Reading a nucleoside deaminase surface, one mutation at a time

The target is a nucleoside deaminase from Flaviflexus, and the site chosen on it poses a mixed chemical problem. Most of it is a greasy patch formed by neighbouring strands, which water covers poorly and a binder can cover well. Around that patch lie acidic, hydroxyl and histidine side chains that lose their contact with water when a binder arrives and need something in return. A binder must satisfy both kinds of surface at once.

Target sequence: MSAAILLPEREPSLGFNTVTLVHDPTAHAEINAIRDACALLRSHSLAGATLLATSEPCPMCLTAAMWARLDHVYYAATIADAAAAGFDDTAFYQQVTEGPADFTYTHVPHLDRLLRFTTWTELEDKIPY

The binder is a 74-residue chain that folds into three helices.

Starting binder sequence: VRHMRRLLSKLSPADARIVSLEFIPLAKAVIAHLRNEIAADKSNSPASRERKRKRRRSIRENKEFIRMNRILLQ

Here is the predicted structure of the unmutated complex.
Amino acid sequence: MSAAILLPEREPSLGFNTVTLVHDPTAHAEINAIRDACALLRSHSLAGATLLATSEPCPMCLTAAMWARLDHVYYAATIADAAAAGFDDTAFYQQVTEGPADFTYTHVPHLDRLLRFTTWTELEDKIPY
Amino acid sequence: VRHMRRLLSKLSPADARIVSLEFIPLAKAVIAHLRNEIAADKSNSPASRERKRKRRRSIRENKEFIRMNRILLQ
């Protein structure tokens, strides 16, 4: 599992799956590549950049690509190809679409829940994202 | 090439070689796809010309990425 981010005016960033190496369930190739590219640019935005992924991004990585504002995402192996080889992410796609099945997911409305949003709106030096 | 080499050095030499060998055909496939998109866009509007410019830039980026991976395989 490998990913590359092609940057307009920099060397490409690369990412590899390090989930078991660094004990981080989010350390997918795409996530690591996005983090490396953002560190190089000192920016949270990769607008203008392209992601090349050797396998179809899981929902986490696809959403990360959206947050990074990537212009293009290309992938080669599909989720079906990966499932046939014993790498099965298909349940996560269904659960994102239809709701979580393996944990409870509950809204607990409390009276002060909006305070952080009011505080954010009033900050003068915030960087929108 | 230096940054890519630094990142690849975290892998075994065999794994680093596999990574470069996987990226070359992927980047070639992306180039072929972009060339087909340029050829299929028969419009001559300002928007069409801008889309073609962006696609040609992406082709150059993928060609450079292939070149870098070939250097790393030497």

On the target, the greasy part includes A3, A4, L6, L14, F16 and L52. The polar part includes E11 in a loop, D36 in a helix, and T50 and H72 in strands. Everything below, structures and outcomes alike, is computed by modelling the complex and judging its interface, not measured in a laboratory. The starting binder is the first template, and a variant replaces it only when its predicted interface is better.

Problem: F23 sits in the middle of the binder's second helix. What happens to the template with the mutation F23Y, which keeps the ring and adds a hydroxyl?

Solution: Variant F23Y is a much poorer predicted binder, so the template stays as it is. F23 packs against the target's S2, A3, A4 and L14. With Y23 the model no longer settles on a reliable placement, so there are no new contacts to read. A likely reason is that the added hydroxyl is costly to bury in such a largely greasy spot.

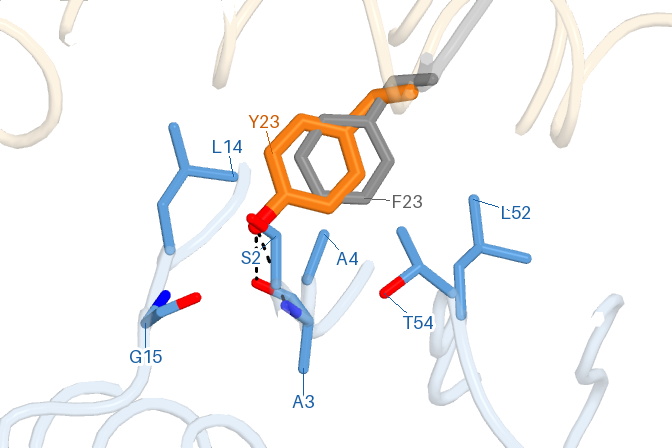
F23Y in close-up, with the old side chain gray, the new one orange and the target's residues blue, including S2, A3, A4 and L14. In every panel, a dashed line is a polar contact in that particular model; only those that persist from model to model count as bonds in the text.

Problem: What does the triple variant H3N/L34F/F65K do, with one mutation in each of the three helices?

Solution: The modelled interface deteriorates severely, and the template is kept. H3 hydrogen-bonds to D36 and packs on E11 and L40, L34 only grazes Y74, and F65 covers A4, L6, P12, L14 and L52. The variant has no dependable predicted pose. K65 would place a charge among greasy residues, which may contribute, but the three mutations cannot be separated.

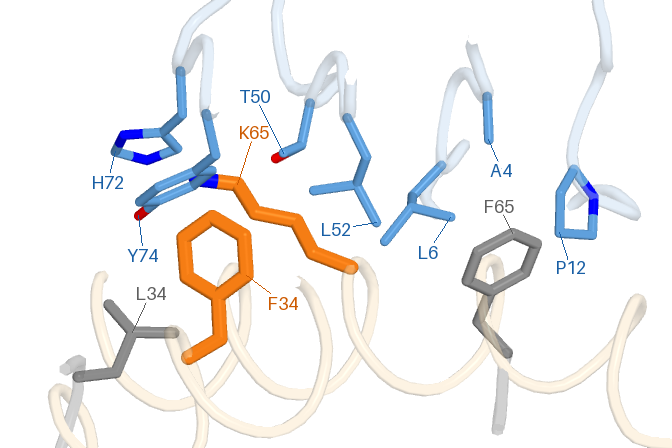
F65K and L34F, laid onto the earlier design's pose, near the target's A4, L6, L14, L52 and Y74.

Problem: F23Y returns, now with two mutations in the third helix. How does F23Y/E61N/M68L compare with the same template?

Solution: It is predicted to weaken binding by a wide margin, and nothing is carried forward. E61 lies lightly against L6, L7 and P8, while M68 packs on P12. Once more the model finds no trustworthy arrangement. F23Y alone already causes a large predicted loss, so it may be enough to explain this one, and the effects of N61 and L68 remain unknown.

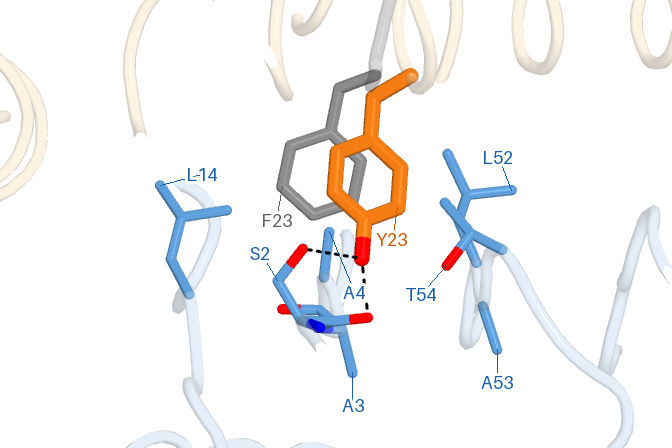
F23Y in close-up, with the target's S2, A3, A4, L14 and L52.

Problem: What if the greasy side chains are resized, as in L26Y/L34V/F65W?

Solution: This variant is a far poorer predicted binder, and the template does not change. L26 packs on L52, L34 makes only slight contact with Y74, and F65 spans A4, L6, P12, L14 and L52. The new placement is too uncertain to interpret. Both Y26 and W65 are bulkier than what they replace, so crowding is a plausible cause, though neither is tested by itself.

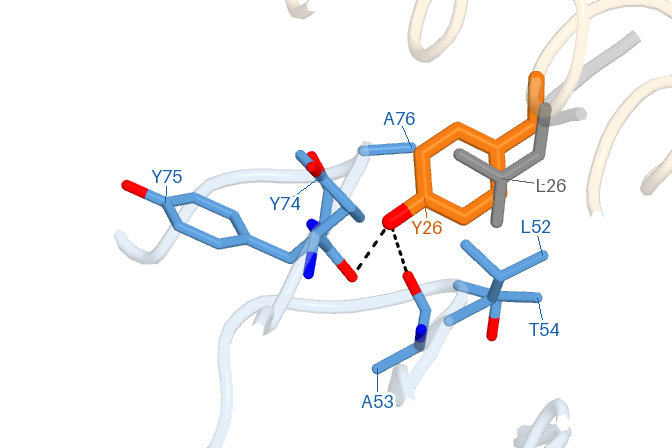
L26Y in close-up, with the target's L52, A53, T54, Y74 and Y75.

Problem: S58 is a small polar residue in the third helix. What does the mutation S58L do?

Solution: The modelled interface improves, and S58L becomes part of the template. S58 hardly reaches the target, only brushing T50. L58 packs on H72 instead. The probable benefit is size and greasiness: leucine covers surface that serine is too short to cover.

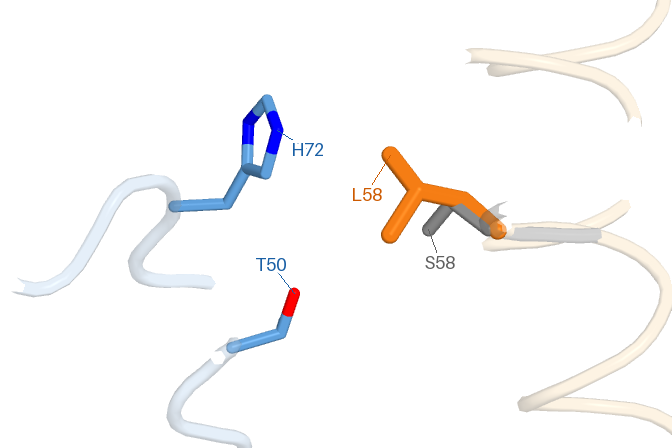
S58L in close-up, with the target's T50 and H72.

Problem: R2 lies near the start of the first helix. Does R2K, which exchanges one positive side chain for another, matter?

Solution: The predicted binding is essentially unchanged, and the template keeps R2. Residue 2 hydrogen-bonds to E11 through its own backbone, and K2 does the same. A contact made by the backbone need not depend on which side chain is present, and here the charge is also conserved.

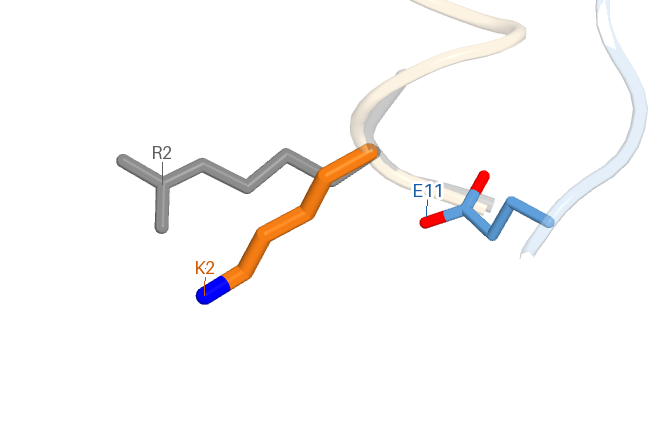
R2K in close-up, with the target's E11.

Problem: R2K now comes with two mutations further along the chain, L7N in the first helix and I in place of L at the loop position 11. What does R2K/L7N/L11I do?

Solution: This variant is a better predicted binder, and all three mutations enter the template. L7 packs on S13, L14, F16 and D36. N7 still packs on L14 and F16, and its side chain adds hydrogen bonds to D36 and to the backbone of L14. I11 stays packed on F16, and K2 keeps its backbone bond to E11. R2K is neutral alone, so the gain probably involves L7N, L11I or both, with N7 offering polar partners that leucine cannot.

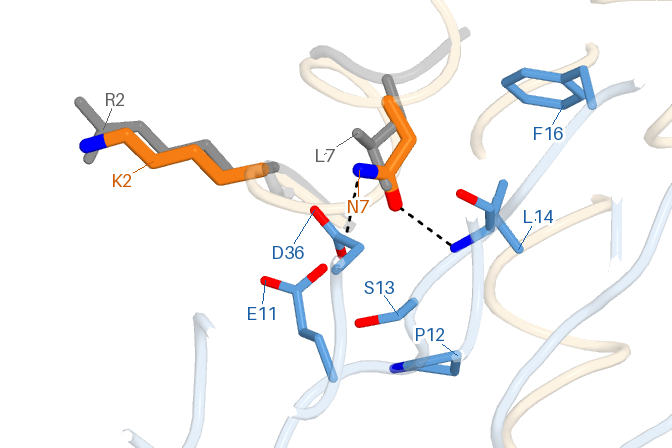
L7N and R2K in close-up, with the target's E11, S13, L14, F16 and D36.

Problem: What follows from V1R/N7Y, one mutation at the chain's first residue and one at the newly placed asparagine?

Solution: The variant is predicted to destabilize the complex strongly, so the template stands. V1 loses its backbone hydrogen bond to E11, and R1 finds no steady partner. Y7 packs on P12 and L14 but gives up N7's hydrogen bonds. K2 and H3 also lose their backbone bonds to E11, and H3 lets go of D36. New contacts from H3 to E9 and R10, and from R6 to E11, do not make up for this. The bulk of Y7 may push the helix aside, but V1R could share the blame.

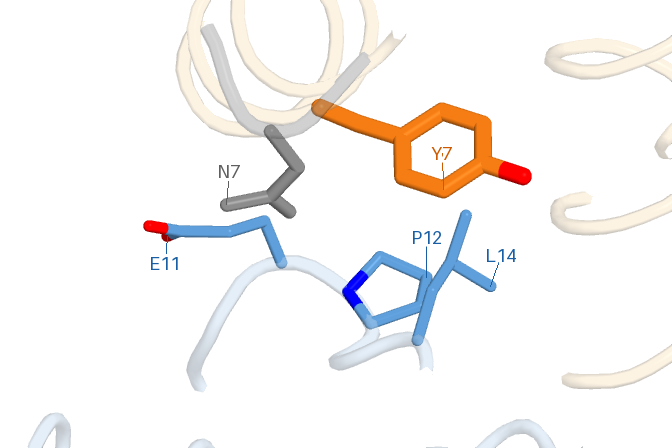
N7Y, with the old binder laid onto the new pose, near the target's E11, P12 and L14.

Problem: What does N7I do, as a single mutation to a greasy side chain of moderate size?

Solution: It is a poorer predicted binder, and N7 remains in the template. I7 packs on S13, L14 and F16, but it cannot form the hydrogen bonds that N7 makes with D36 and the backbone of L14. V19, in the second helix, also loses its contact with S2. The likeliest reason is that the acidic D36 is left without a polar partner at this position.

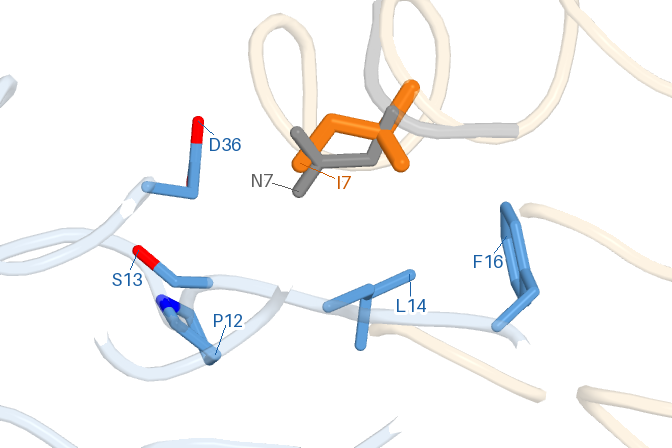
N7I in close-up, with the target's S13, L14, F16 and D36.

Problem: In the third helix, what does R57Y/L58M change?

Solution: The predicted binding stays level, and the template is not replaced. R57 has no steady contact with the target, and Y57 only skims P8 and E9. M58 keeps the packing on H72 and adds some on Y74. Methionine and leucine are both greasy and similar in size, which may be why the exchange makes so little difference.

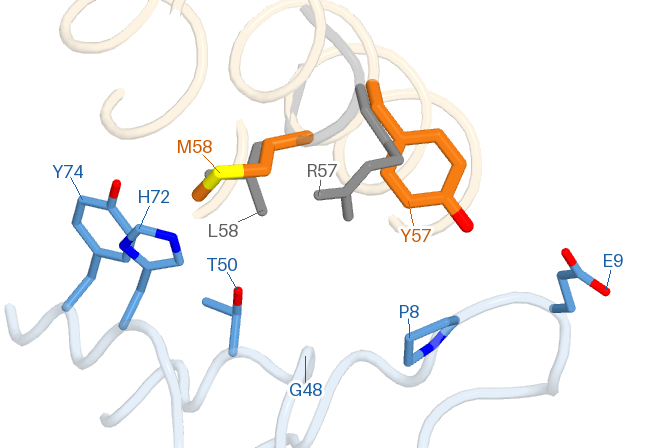
L58M and R57Y in close-up, with the target's P8, E9, H72 and Y74.

Problem: L58 faces a histidine. What does L58H do, setting a second histidine against it?

Solution: There is a predicted loss, and the template keeps L58. H58 still packs on H72 and also hydrogen-bonds to it, while K54 of the binder gains a salt bridge with D71. On paper this is a richer set of contacts, so the contacts do not explain the result. One possibility is that the more polar histidine pays more to leave water than leucine does.

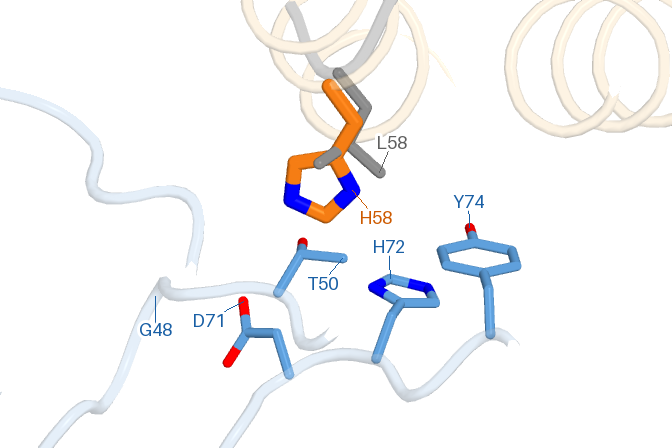
L58H in close-up, with the target's T50, D71, H72 and Y74.

Problem: What does N7D/E22S do, adding a negative charge in the first helix and removing one from the second?

Solution: The modelled interface deteriorates sharply, and neither mutation is kept. D7 retains the hydrogen bond to the backbone of L14 and packs on L14, but it now sits close to D36, which carries the same charge. S22 touches T54 faintly and no longer reaches S2, which E22 only grazed. Repulsion between D7 and D36 is the most plausible cause, although E22S is not tested separately.

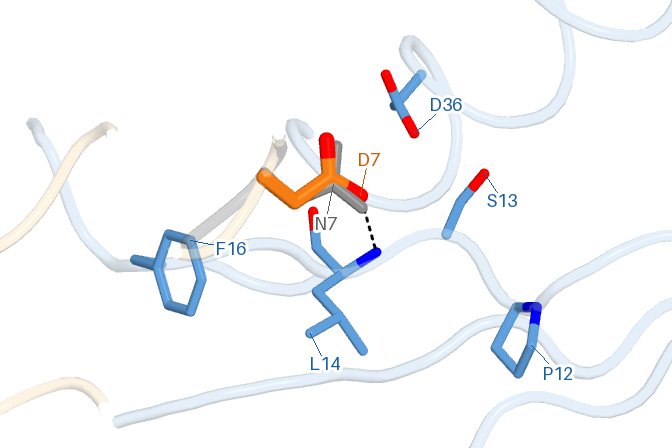
N7D in close-up, with the target's S13, L14, F16 and D36.

Problem: How does the template respond to F23I/V30L/N62F, three mutations spread over the second and third helices?

Solution: It becomes a much poorer predicted binder, and the template stays put. F23 packs on S2, A3, A4 and L14, V30 packs on Y74, and N62 lies loosely near L6 and L52. The model gives no credible position for the variant. I23 lacks the flat aromatic ring of F23, which may matter, but the three changes are not told apart.

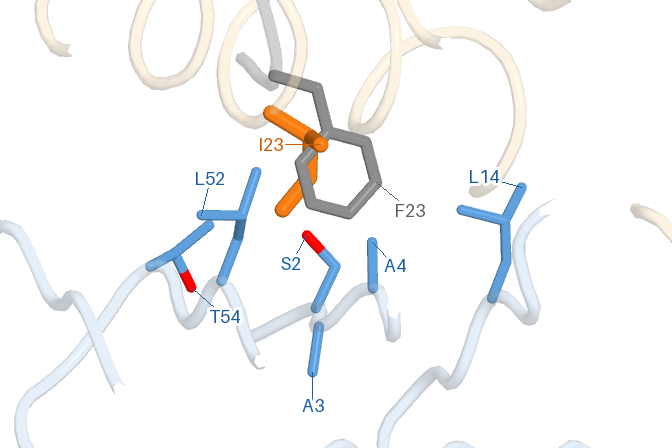
F23I in close-up, with the target's S2, A3, A4, L14 and L52.

Problem: What does I11S/V30I do, with one side chain made smaller and polar and the other made larger?

Solution: The variant is predicted to weaken binding, and it is set aside. I11 packs on F16, whereas S11 scarcely meets it. I30 keeps V30's packing on Y74 and adds L52. Since position 30 gains contact, the loss is easier to connect with S11, which is too small and polar to cover F16, but the pair is not separated.

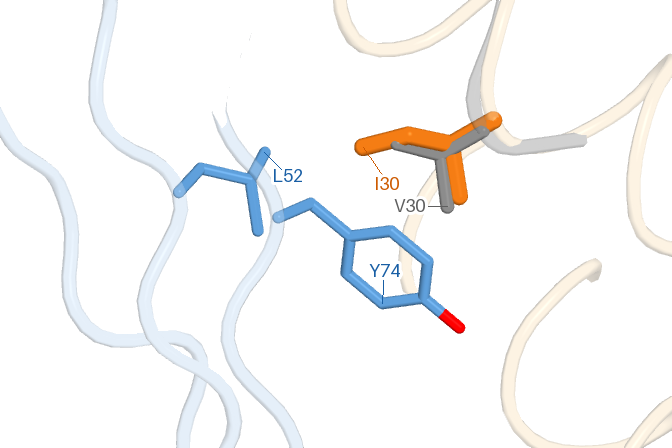
V30I in close-up, with the target's L52 and Y74.

Problem: What happens with H3Q/N62S, two exchanges between polar residues?

Solution: A predicted loss follows, and the template keeps H3 and N62. Q3 reproduces every listed contact of H3: the backbone bond to E11, the hydrogen bond to D36, and the packing on E11 and L40. S62 loses a light touch on L52, while L58 gains packing on T50 and Y74. These contacts do not account for the outcome, and either mutation could be responsible.

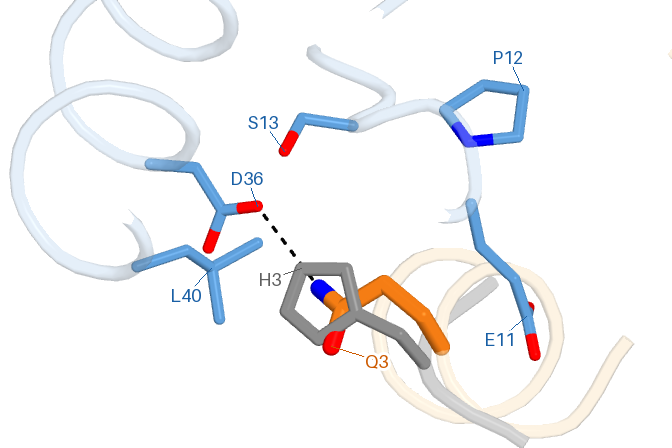
H3Q in close-up, with the target's E11, P12, D36 and L40.

Problem: In the second helix, what does V19A/P25A do?

Solution: The variant is predicted to stabilize the complex relative to the template, and both mutations are adopted. V19 packs on S2 and F16, and A19 keeps only F16. Position 25 has no steady target contact before or after. Nearby, E22 now packs on T54 and L26 adds A53. The smaller alanines may let the helix settle more closely, but which one matters is not resolved.

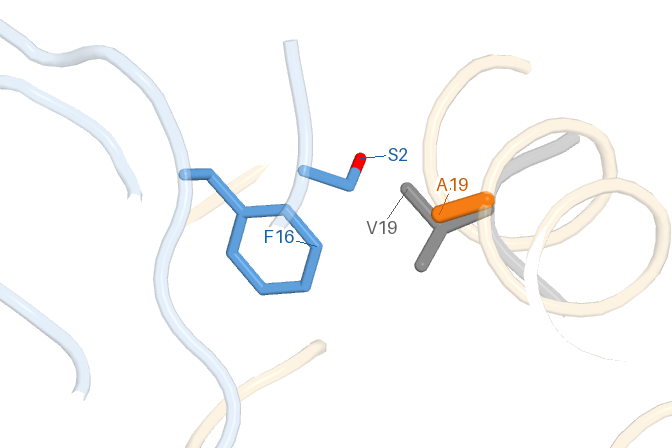
V19A in close-up, with the target's S2 and F16.

Problem: F65 is the broadest greasy contact of the third helix. What does F65Y do?

Solution: It is a poorer predicted binder, and F65 stays. Y65 packs on the same residues as before, A4, L6, P12, L14 and L52, so the contact list shows no difference. The probable cost is the extra hydroxyl, which is held among mostly greasy neighbours with no listed hydrogen bond in return.

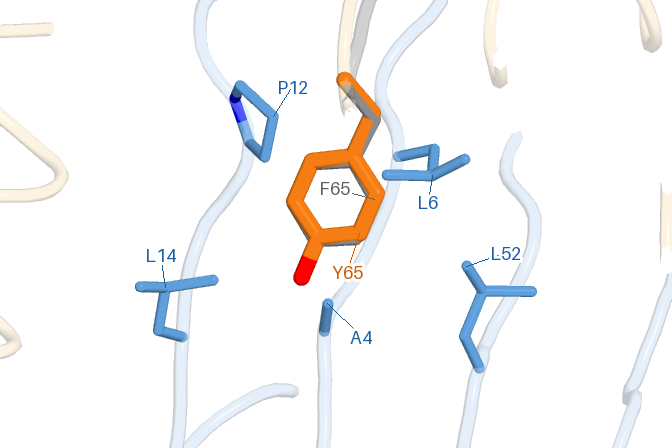
F65Y in close-up, with the target's A4, L6, P12, L14 and L52.

The best design overall is therefore the last template, which carries R2K, L7N, L11I, V19A, P25A and S58L. It is a far better predicted binder than the starting design, and its modelled interface is a confident one.

Final binder sequence: VKHMRRNLSKISPADARIASLEFIALAKAVIAHLRNEIAADKSNSPASRERKRKRRRLIRENKEFIRMNRILLQ

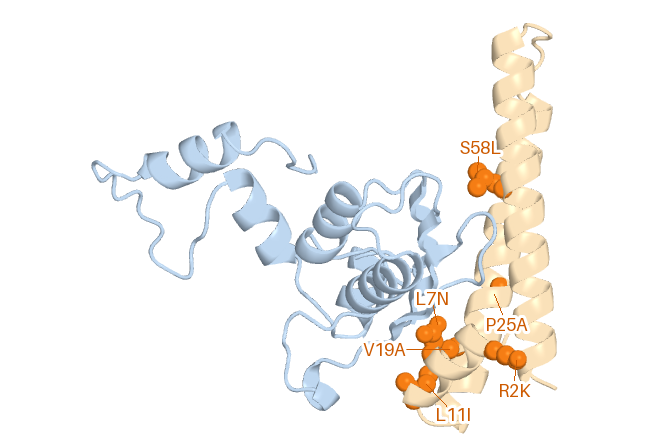
The whole final complex, with the target pale blue, the binder pale orange, and the side chains that differ from the start shown as orange spheres.

What does this target want from a binder? The predictions favor a greasy core with a few well-placed polar contacts at its edge. In the core, phenylalanine is preferred at 23 and 65. Adding only a hydroxyl costs a great deal at 23 and somewhat less at 65, and no other replacement tried there, always in company, does well. Against F16, I11 and A19 serve in the best design, and a small polar residue at 11 looks unwise, though that was seen only alongside V30I. Position 58 calls for a greasy side chain that reaches H72: leucine improves on serine and on histidine, and methionine appears equivalent.

At the edge, position 7 suits a neutral polar side chain that can bond to D36 and the backbone of L14. Isoleucine loses those bonds, and an acid there risks repulsion from D36. The first four residues bond to E11 through their backbones, so the start of the helix should keep its placement, while lysine and arginine are interchangeable at 2. H3 also reaches D36 and is best kept, although the evidence against replacing it comes only from combined mutations. Finally, a matching or longer contact list is no guarantee of a better predicted binder, as F65Y and L58H both show.